Antibody Fv design against a DsrE family protein from Lactobacillaceae

The target is a DsrE family protein from Lactobacillaceae, and the binder is an antibody Fv. Structures and outcomes alike are computed: a structure prediction model's view of the interface, not a laboratory assay, decides whether a substitution ranks higher or lower. Binder residues carry the prefix H: (heavy chain) or L: (light chain), target residues are always called the target's, and numbering runs sequentially along each chain.

Target sequence: METKILLHVDQLDRIGEMTSNLTNLLNYRANHPDDHLAVIVVLNGDAIMATLTPSFREQVATFLQAPDVAFHACHNSLNSHGINPNQLQSGVEVVEAGVVDLAIQQDRGFRYIKP

Starting design: VH: QVQLQESGPGLVAPSQSLSITCTVSGFSLTRYGVNWVRQPPGKGLEWLGMIWFDGDTSYNSALKSRLSISKDNSKSQVFLKMNSLHTDDTARYYCARRQNNAMDYWGQGTTVTVSS VL: DIVLTQSPASLSASVGETVTITCRASGNVGFLLAWYQQKQGKSPQLLVYYASYLADGVPSRFSGSGSGTQYSLKINSLQPDDFGSYYCQHGQDTPTFGGGTKLEIK

Predicted structure:
Amino acid sequence: METKILLHVDQLDRIGEMTSNLTNLLNYRANHPDDHLAVIVVLNGDAIMATLTPSFREQVATFLQAPDVAFHACHNSLNSHGINPNQLQSGVEVVEAGVVDLAIQQDRGFRYIKP
Amino acid sequence: QVQLQESGPGLVAPSQSLSITCTVSGFSLTRYGVNWVRQPPGKGLEWLGMIWFDGDTSYNSALKSRLSISKDNSKSQVFLKMNSLHTDDTARYYCARRQNNAMDYWGQGTTVTVSS
Amino acid sequence: DIVLTQSPASLSASVGETVTITCRASGNVGFLLAWYQQKQGKSPQLLVYYASYLADGVPSRFSGSGSGTQYSLKINSLQPDDFGSYYCQHGQDTPTFGGGTKLEIK
């Protein structure tokens, strides 16, 4: 079974649920080795402010050790919060607009989940 | 140390197929996409296609019917196949890592000559 | 499809001069514009991504700017090692390259 998941986070207070959902997805994948699971996390809105926190950076570094996991940050949201893309940790990719990226990834078969 | 290296056939006859292998190191193909780009002698750069971290592919619309890109994550290899070669397909072929909507590391390239 | 037009197609400049290369897009490309340097006989190397951010290891005498449909690469205090071709590139899903600008140092 092949599954593509798109986790959309646009509020700071939902970062904890996103990390919980991603942990559950990776545990599910570990318990079902015949299934292929790919995950993209898209951060925009006020959730973008989490990208500079040490806690988030450590969690993301851990998640990115797993295969088929990607993190996307909205450039427009970074600009709105005065965050230079060069401040983001390695492995977080910047996209021009988060909502457009959500549409593009859904066209690629990623199923939308908002934690 | 991020590295990419292309390996191809050198000389290929028209109407035949081209196969090029990109071997990567210093990063995982499950985390980064890889682009294919070619450059005919004395000409500019032409994007051919890419394979995303999740194995999905995107292609140059003008060449899509002749191209196939695949990978083997465990061998750290990306494969380019091009069918129905013309002499116009003579070029240096590069693979390059996708990062920040750009191509941050490139292989040395391999020259393919299509000639009868 | 967006077409990238670079100008000039070629130029000559002396060591120590400042040069500017332009990339004009047929439509708005946002910030998704990159610049590459290709020295004679070598692979391209990324200089600038997102219009204005320098890639790791690129000297600060290189700078990118622009928005909408007009983008520029500026090289201050030109060095002999800057000889080669320069390409702009746009696109998230289907990258396209400009036609190139050849820089000769004299």

Begin in CDR-L1, one of the light chain's binding loops. The starting design is the incumbent, and the substitution is L:G30A, which adds a single methyl group. What does so small a change do?

Result: it ranks lower, and the incumbent stays. L:G30 lies beside the target's E96 with hardly any contact. For L:A30 the model offers no placement firm enough to read contacts from. Glycine is the most flexible residue, so one inference is that the loop needs that freedom here.

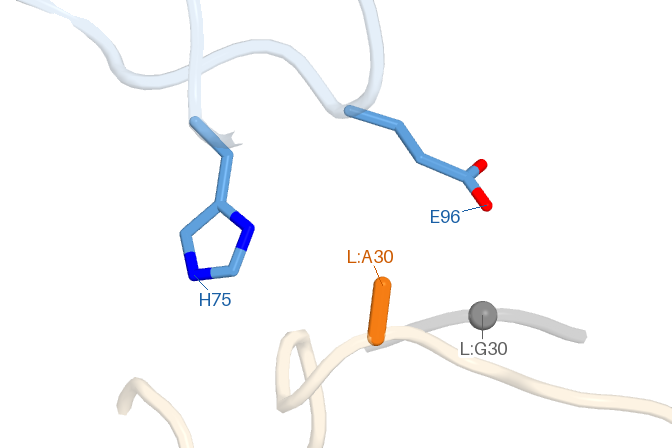
Close-up of L:G30A near the target's H75 and E96, with the old side chain gray, the new one orange and the target's residues blue. Throughout, dashed lines are the polar contacts of just the one model drawn; the text counts only contacts that most of the models share.

The next round makes two substitutions together: H:R31I in CDR-H1 and L:Y53L in CDR-L2. Both replace a residue that has polar character with a plain greasy one. Does the pair help?

Result: the pair is predicted to be damaging, so the incumbent is unchanged. In the incumbent, H:R31 hydrogen-bonds to the backbone of the target's L64 and also rests against that residue, while L:Y53 sits against the target's N84, P85 and N86. Neither new side chain gets a dependable modelled position. Isoleucine cannot make arginine's hydrogen bond, which may matter, but this round cannot say which substitution does the harm.

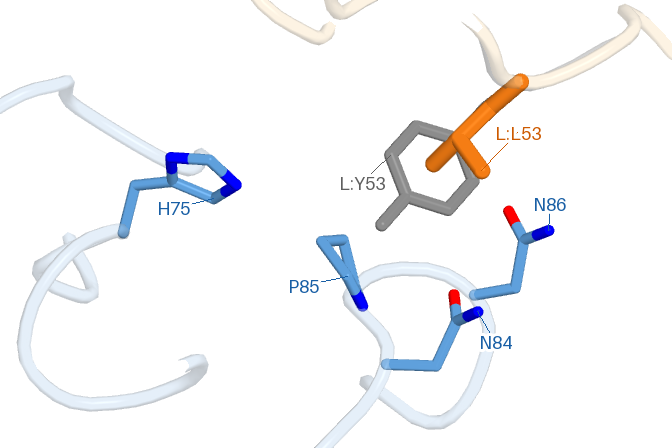
Close-up of L:Y53L, one of the two substitutions, near the target's H75, N84, P85 and N86.

Now CDR-H3, with H:R98S. A long, positively charged side chain gives way to a short, neutral one. How is the interface expected to respond?

Result: computed binding goes down, and H:R98 is kept. That arginine forms a salt bridge with the target's E93. Serine carries no charge to pair with the glutamate, which probably accounts for the drop, although the variant's own contacts cannot be read with confidence.

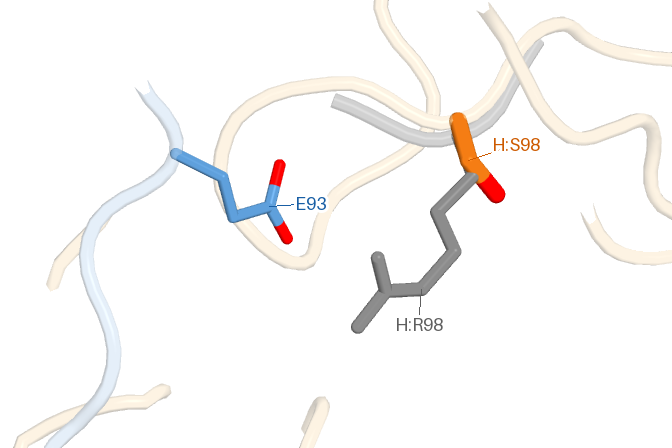
Close-up of H:R98S facing the target's E93.

Move to CDR-H2 and try H:D54F, an aromatic ring in place of an acid. Is a larger, greasier surface a good trade at this position?

Result: it is computed to be unfavorable, and the incumbent holds. H:D54 forms salt bridges with the target's K4 and R108 and also touches its F110. Phenylalanine could in principle suit F110, but it has no negative charge to offer two basic residues. That loss is the likelier explanation, given that the new pose is uncertain.

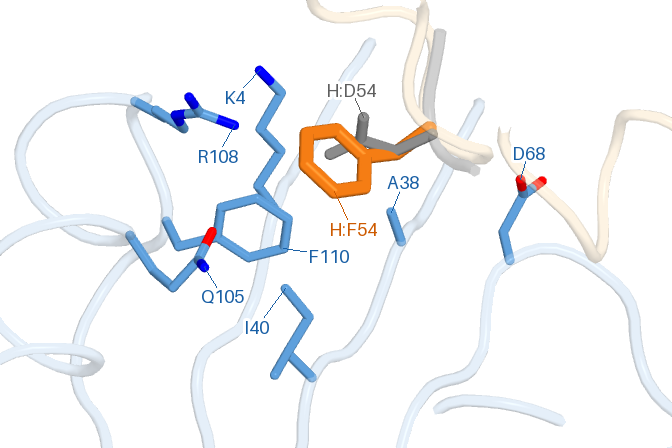
Close-up of H:D54F among target residues including K4, R108 and F110.

What if the same position stays polar? H:D54Q removes the charge but keeps a side chain able to hydrogen-bond.

Result: this ranks worse too, and the aspartate remains. The contacts at stake are the same: salt bridges to the target's K4 and R108, plus the touch on F110. Glutamine is polar but neutral, so polarity alone does not seem to replace the charge. Again, the model gives no reliable arrangement for the variant.

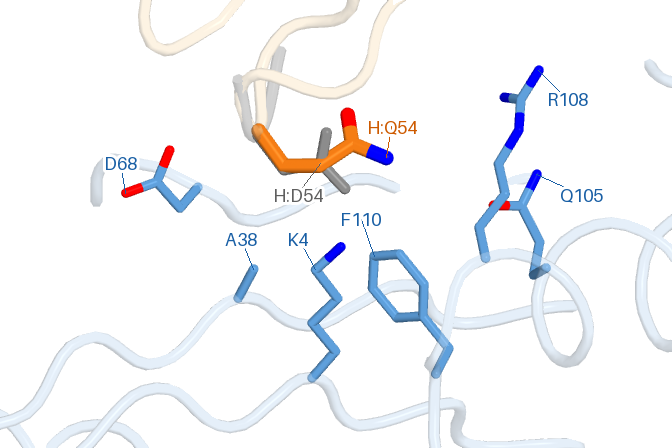
Close-up of H:D54Q among target residues including K4, R108 and F110.

One more question for this position: would something small and polar do? The substitution is H:D54S.

Result: it ranks lower than the incumbent, which is retained. Phenylalanine, glutamine and serine differ widely in size and polarity, yet all three lack a negative charge and all three are predicted to be worse. The shared loss fits the inference that the target's K4 and R108 call for an acid here.

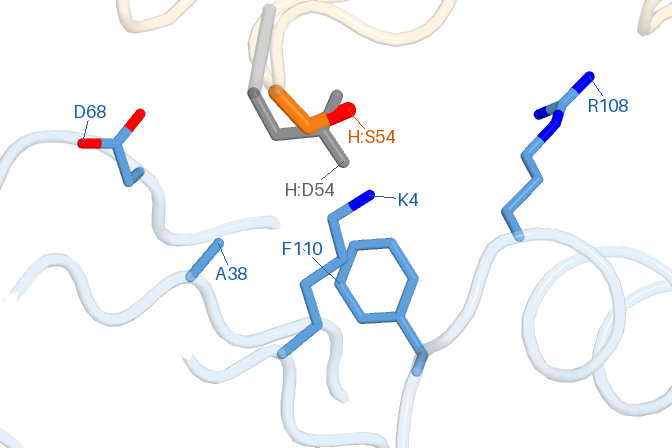
Close-up of H:D54S near the target's K4, R108 and F110.

Return to CDR-L2 for L:Y53M, made alone. A flexible, sulfur-containing chain replaces an aromatic ring. Better or worse?

Result: it ranks higher, and the design with L:M53 becomes the incumbent. The contacts do not explain why. L:Y53 rests against the target's N84, P85 and N86, whereas L:M53 is listed against N86 only. Fewer listed neighbors, then, can still go with a better prediction.

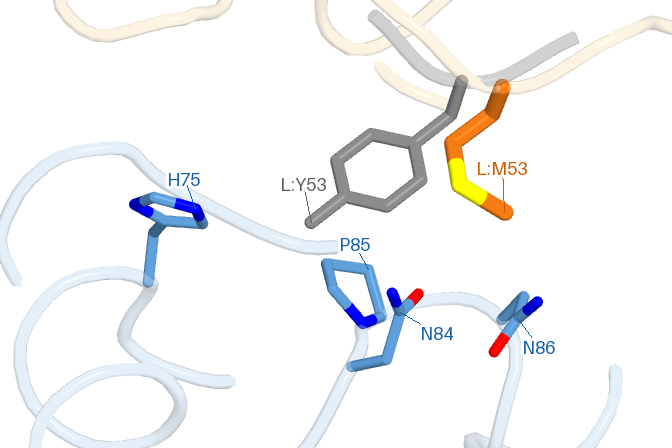
Close-up of L:Y53M near the target's H75, N84, P85 and N86.

With L:M53 in place, consider CDR-L3 and L:Q92R, a longer side chain with a positive charge. Does it find a partner?

Result: it is computed to be strongly unfavorable, ranking far below the incumbent, which stays. L:Q92 sits against the target's V95 and hydrogen-bonds to its D101. A positive charge near an aspartate might look attractive, so these contacts do not explain the size of the fall. Arginine's extra bulk is one possibility, but no trustworthy pose shows it.

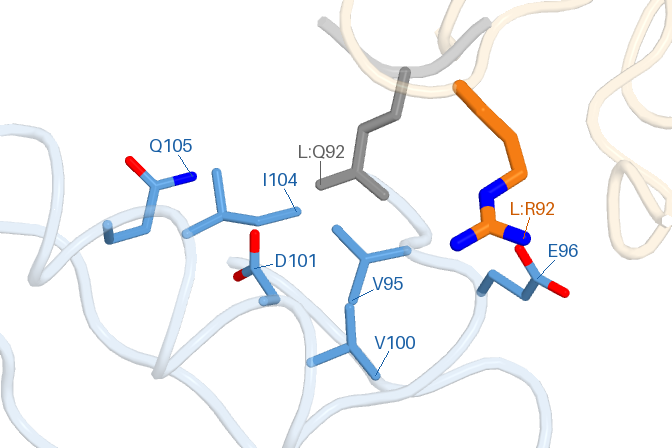
L:Q92R laid onto the earlier design's pose, near target residues including V95, E96 and D101.

Back to CDR-H1, this time with H:R31L alone. Can a greasy side chain of moderate size stand in for arginine?

Result: it ranks far worse, so H:R31 stays. In this incumbent the arginine's listed contact is with the target's L64. Leucine against leucine sounds compatible, so the contact list alone does not account for so large a drop. Leucine does lack arginine's charge and hydrogen-bonding ability, and that loss may contribute.

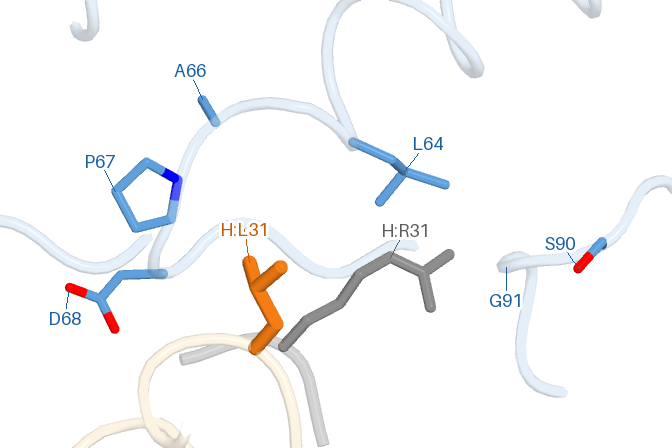
Close-up of H:R31L near target residues including L64, P67 and D68.

In CDR-L2, a few residues from L:M53, the next substitution is L:Y50W. Both side chains are aromatic. Is the larger one an improvement?

Result: computed binding goes down by a large margin, and the tyrosine is kept. L:Y50 lies against the target's P85 and V94 and hydrogen-bonds to the backbone of V94. Tryptophan is bulkier and has no hydroxyl group. Either difference could matter, and the model's placement of the variant is too unsure to separate them.

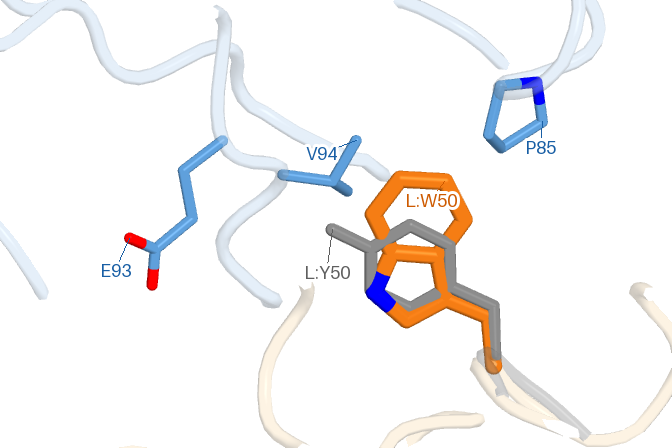
L:Y50W laid onto the earlier design's pose, near the target's P85, E93 and V94.

CDR-L1 again: L:G30D puts a negatively charged side chain where there was none. What is expected so close to the target's surface?

Result: it is predicted to be highly damaging, and L:G30 survives. The glycine makes only slight contact with the target's E96. Aspartate adds both a side chain and a negative charge near that glutamate, so crowding or repulsion could be involved. Alanine, which adds no charge, also ranked lower here, so charge need not be the whole story.

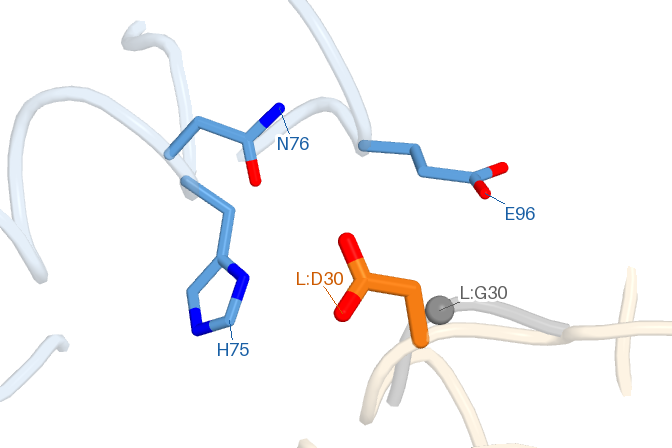
Close-up of L:G30D near the target's H75, N76 and E96.

Next, CDR-H2 and H:F53H. The ring stays aromatic but becomes smaller and more polar. Does the site accept it?

Result: it ranks lower, and the incumbent keeps its phenylalanine. H:F53 nestles against the target's I40, D68 and A70. Two of those three are greasy, so histidine's polarity is a plausible drawback, though no firm pose confirms it.

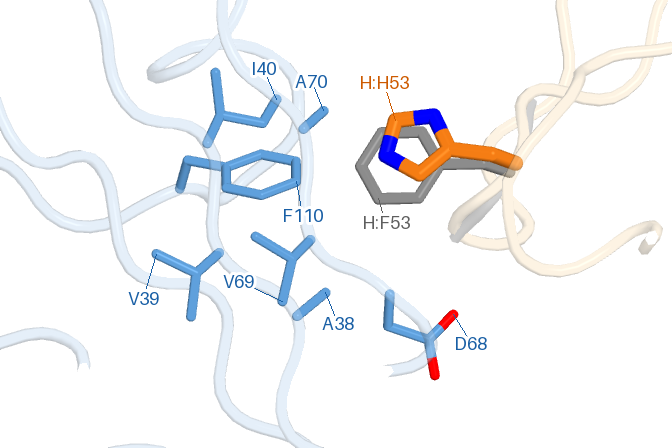
H:F53H laid onto the earlier design's pose, near target residues including I40, D68 and A70.

In CDR-H3, H:N100T swaps one polar residue for another of similar size. Does a position near the edge of the contact care?

Result: it is computed to be unfavorable, and H:N100 stays. This asparagine has only a marginal contact with the target's V92, and the variant's pose is unclear. Nothing in the contacts explains the loss.

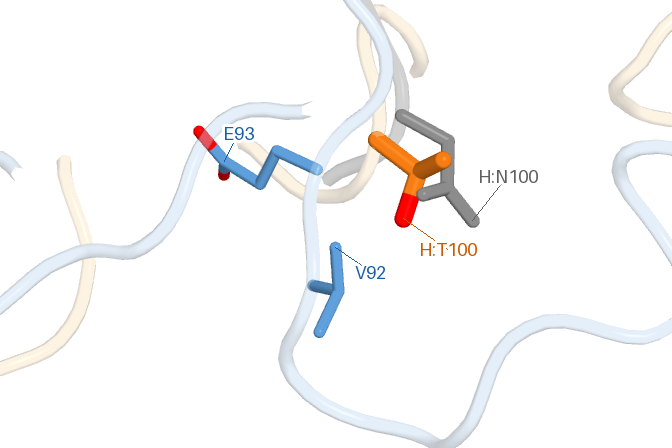
Close-up of H:N100T near the target's V92 and E93.

Now CDR-H1 and H:T30V. The two side chains are nearly the same shape, but valine has a methyl group where threonine has a hydroxyl. Is that difference noticed?

Result: it ranks far lower, and the threonine is retained. H:T30 sits against the target's P67, and its backbone hydrogen-bonds with the backbone of D68. Valine still has a backbone, and it should not mind a proline, so the listed contacts leave the large penalty unexplained.

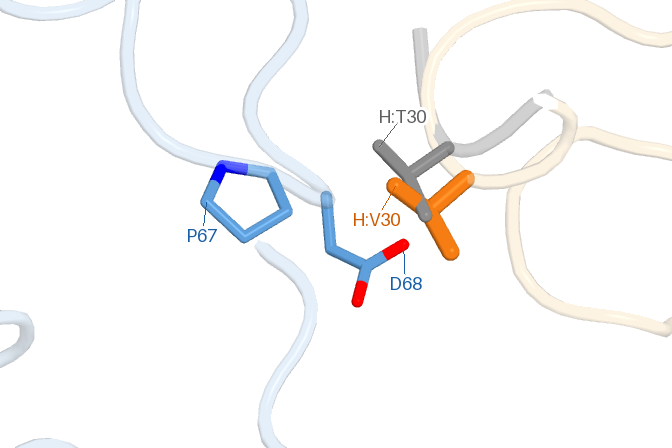
Close-up of H:T30V near the target's P67 and D68.

Beside the sensitive glycine in CDR-L1 is L:V29. The substitution is L:V29S, from greasy to small and polar. Which does the model prefer?

Result: it ranks better, and the incumbent now carries L:S29 as well as L:M53. The position itself changes little, since valine and serine both have only a faint contact with the target's E96. Elsewhere, H:N101 gains a hydrogen bond to the target's E93. Serine's polarity may suit this charged neighborhood better, but the link to the distant gain is unclear.

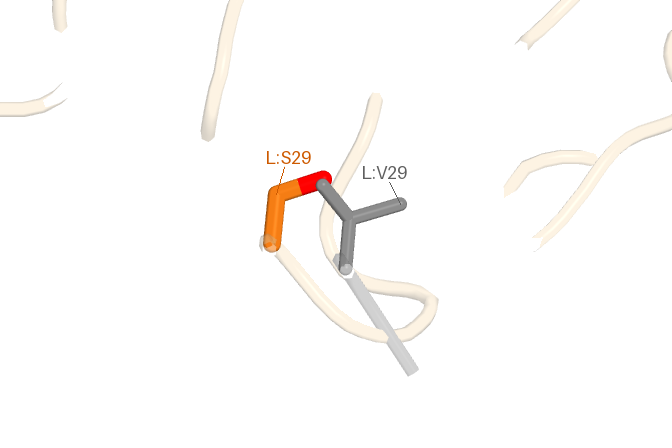
Close-up of L:V29S, with no target residue near enough to be drawn.

The incumbent has changed, so L:Y50W can be asked again. Does the new background make room for tryptophan?

Result: no, it again ranks far worse, and L:Y50 remains. The tyrosine still touches the target's V94 and hydrogen-bonds to its backbone. The same answer in two backgrounds strengthens the inference that tryptophan's size or its missing hydroxyl is a poor match, even without a reliable pose.

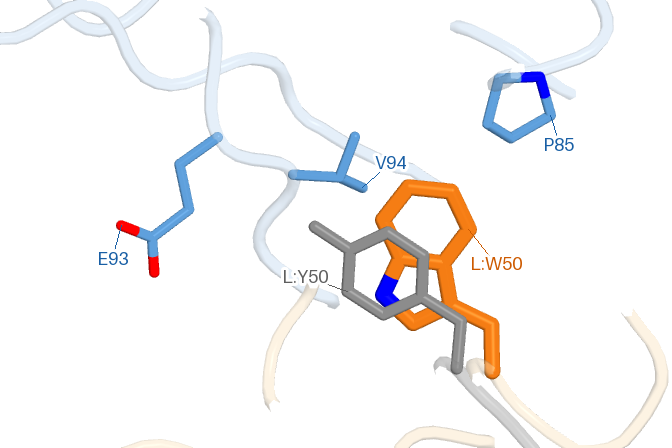
Close-up of L:Y50W in the newer background, near the target's P85, E93 and V94.

Another paired round: H:N101H in CDR-H3 and L:S29D in CDR-L1. One brings in an aromatic ring, the other a negative charge. How does the pair fare?

Result: the pair is predicted to be advantageous and becomes the incumbent. H:N101 hydrogen-bonds to the target's E93. H:H101 keeps that bond, rests against E93 and adds a hydrogen bond to the backbone of V94. L:D29 lies against the target's E96, where two negative charges come close, normally a cost. The histidine's added contacts are a plausible source of the gain, but the two substitutions were not tested apart.

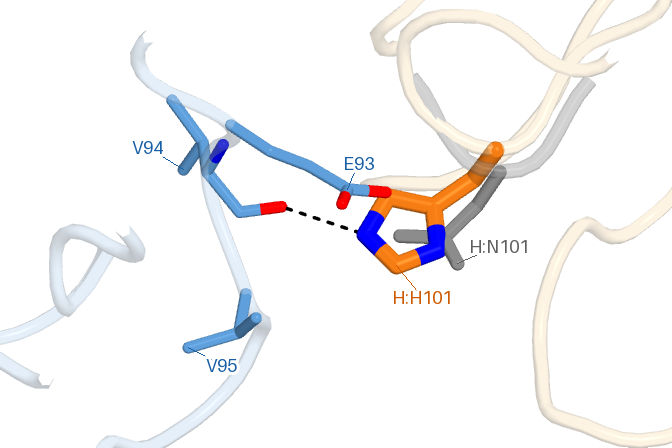
Close-up of H:N101H, one of the two substitutions, near the target's E93, V94 and V95.

The overall best is therefore the starting design with L:Y53M, L:V29D (reached by way of serine) and H:N101H. It ranks far better than the start, and its interface is modelled with confidence.

Final design: VH: QVQLQESGPGLVAPSQSLSITCTVSGFSLTRYGVNWVRQPPGKGLEWLGMIWFDGDTSYNSALKSRLSISKDNSKSQVFLKMNSLHTDDTARYYCARRQNHAMDYWGQGTTVTVSS VL: DIVLTQSPASLSASVGETVTITCRASGNDGFLLAWYQQKQGKSPQLLVYYASMLADGVPSRFSGSGSGTQYSLKINSLQPDDFGSYYCQHGQDTPTFGGGTKLEIK

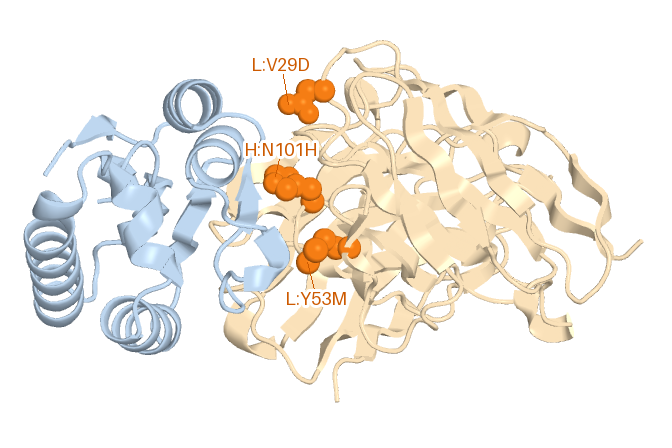
The whole final complex, with the target pale blue, the binder pale orange and the side chains that differ from the start shown as orange spheres.

What does this target want from a binder? The predictions favor charge pairing at two places. At H:54 they favor an acid facing the target's R108, with K4 nearby in some models, because all three neutral replacements rank lower. H:D56 also pairs with R108 but was never varied. At H:98 they favor a positive charge facing the target's E93, though serine is the only alternative tried.

Around these, the predictions favor an aromatic, greasy side chain at H:53 against the target's I40 and A70, and tyrosine at L:50, where it can both touch V94 and hydrogen-bond to its backbone. Arginine is favored at H:31 by the target's L64, and threonine at H:30, the latter for reasons the contacts do not reveal. Methionine is preferred to tyrosine at L:53. Histidine at H:101 looks promising beside E93 and V94, but its evidence comes from a paired round.

The predictions advise against neutral residues at H:54, tryptophan at L:50, arginine at L:92 and any side chain tried so far at L:30. Near the target's E96, negative charge calls for caution rather than a ban: aspartate ranks far lower at L:30, yet at L:29 it belongs to a pair that ranks higher. Whether any of these designs truly binds remains unknown until it is measured.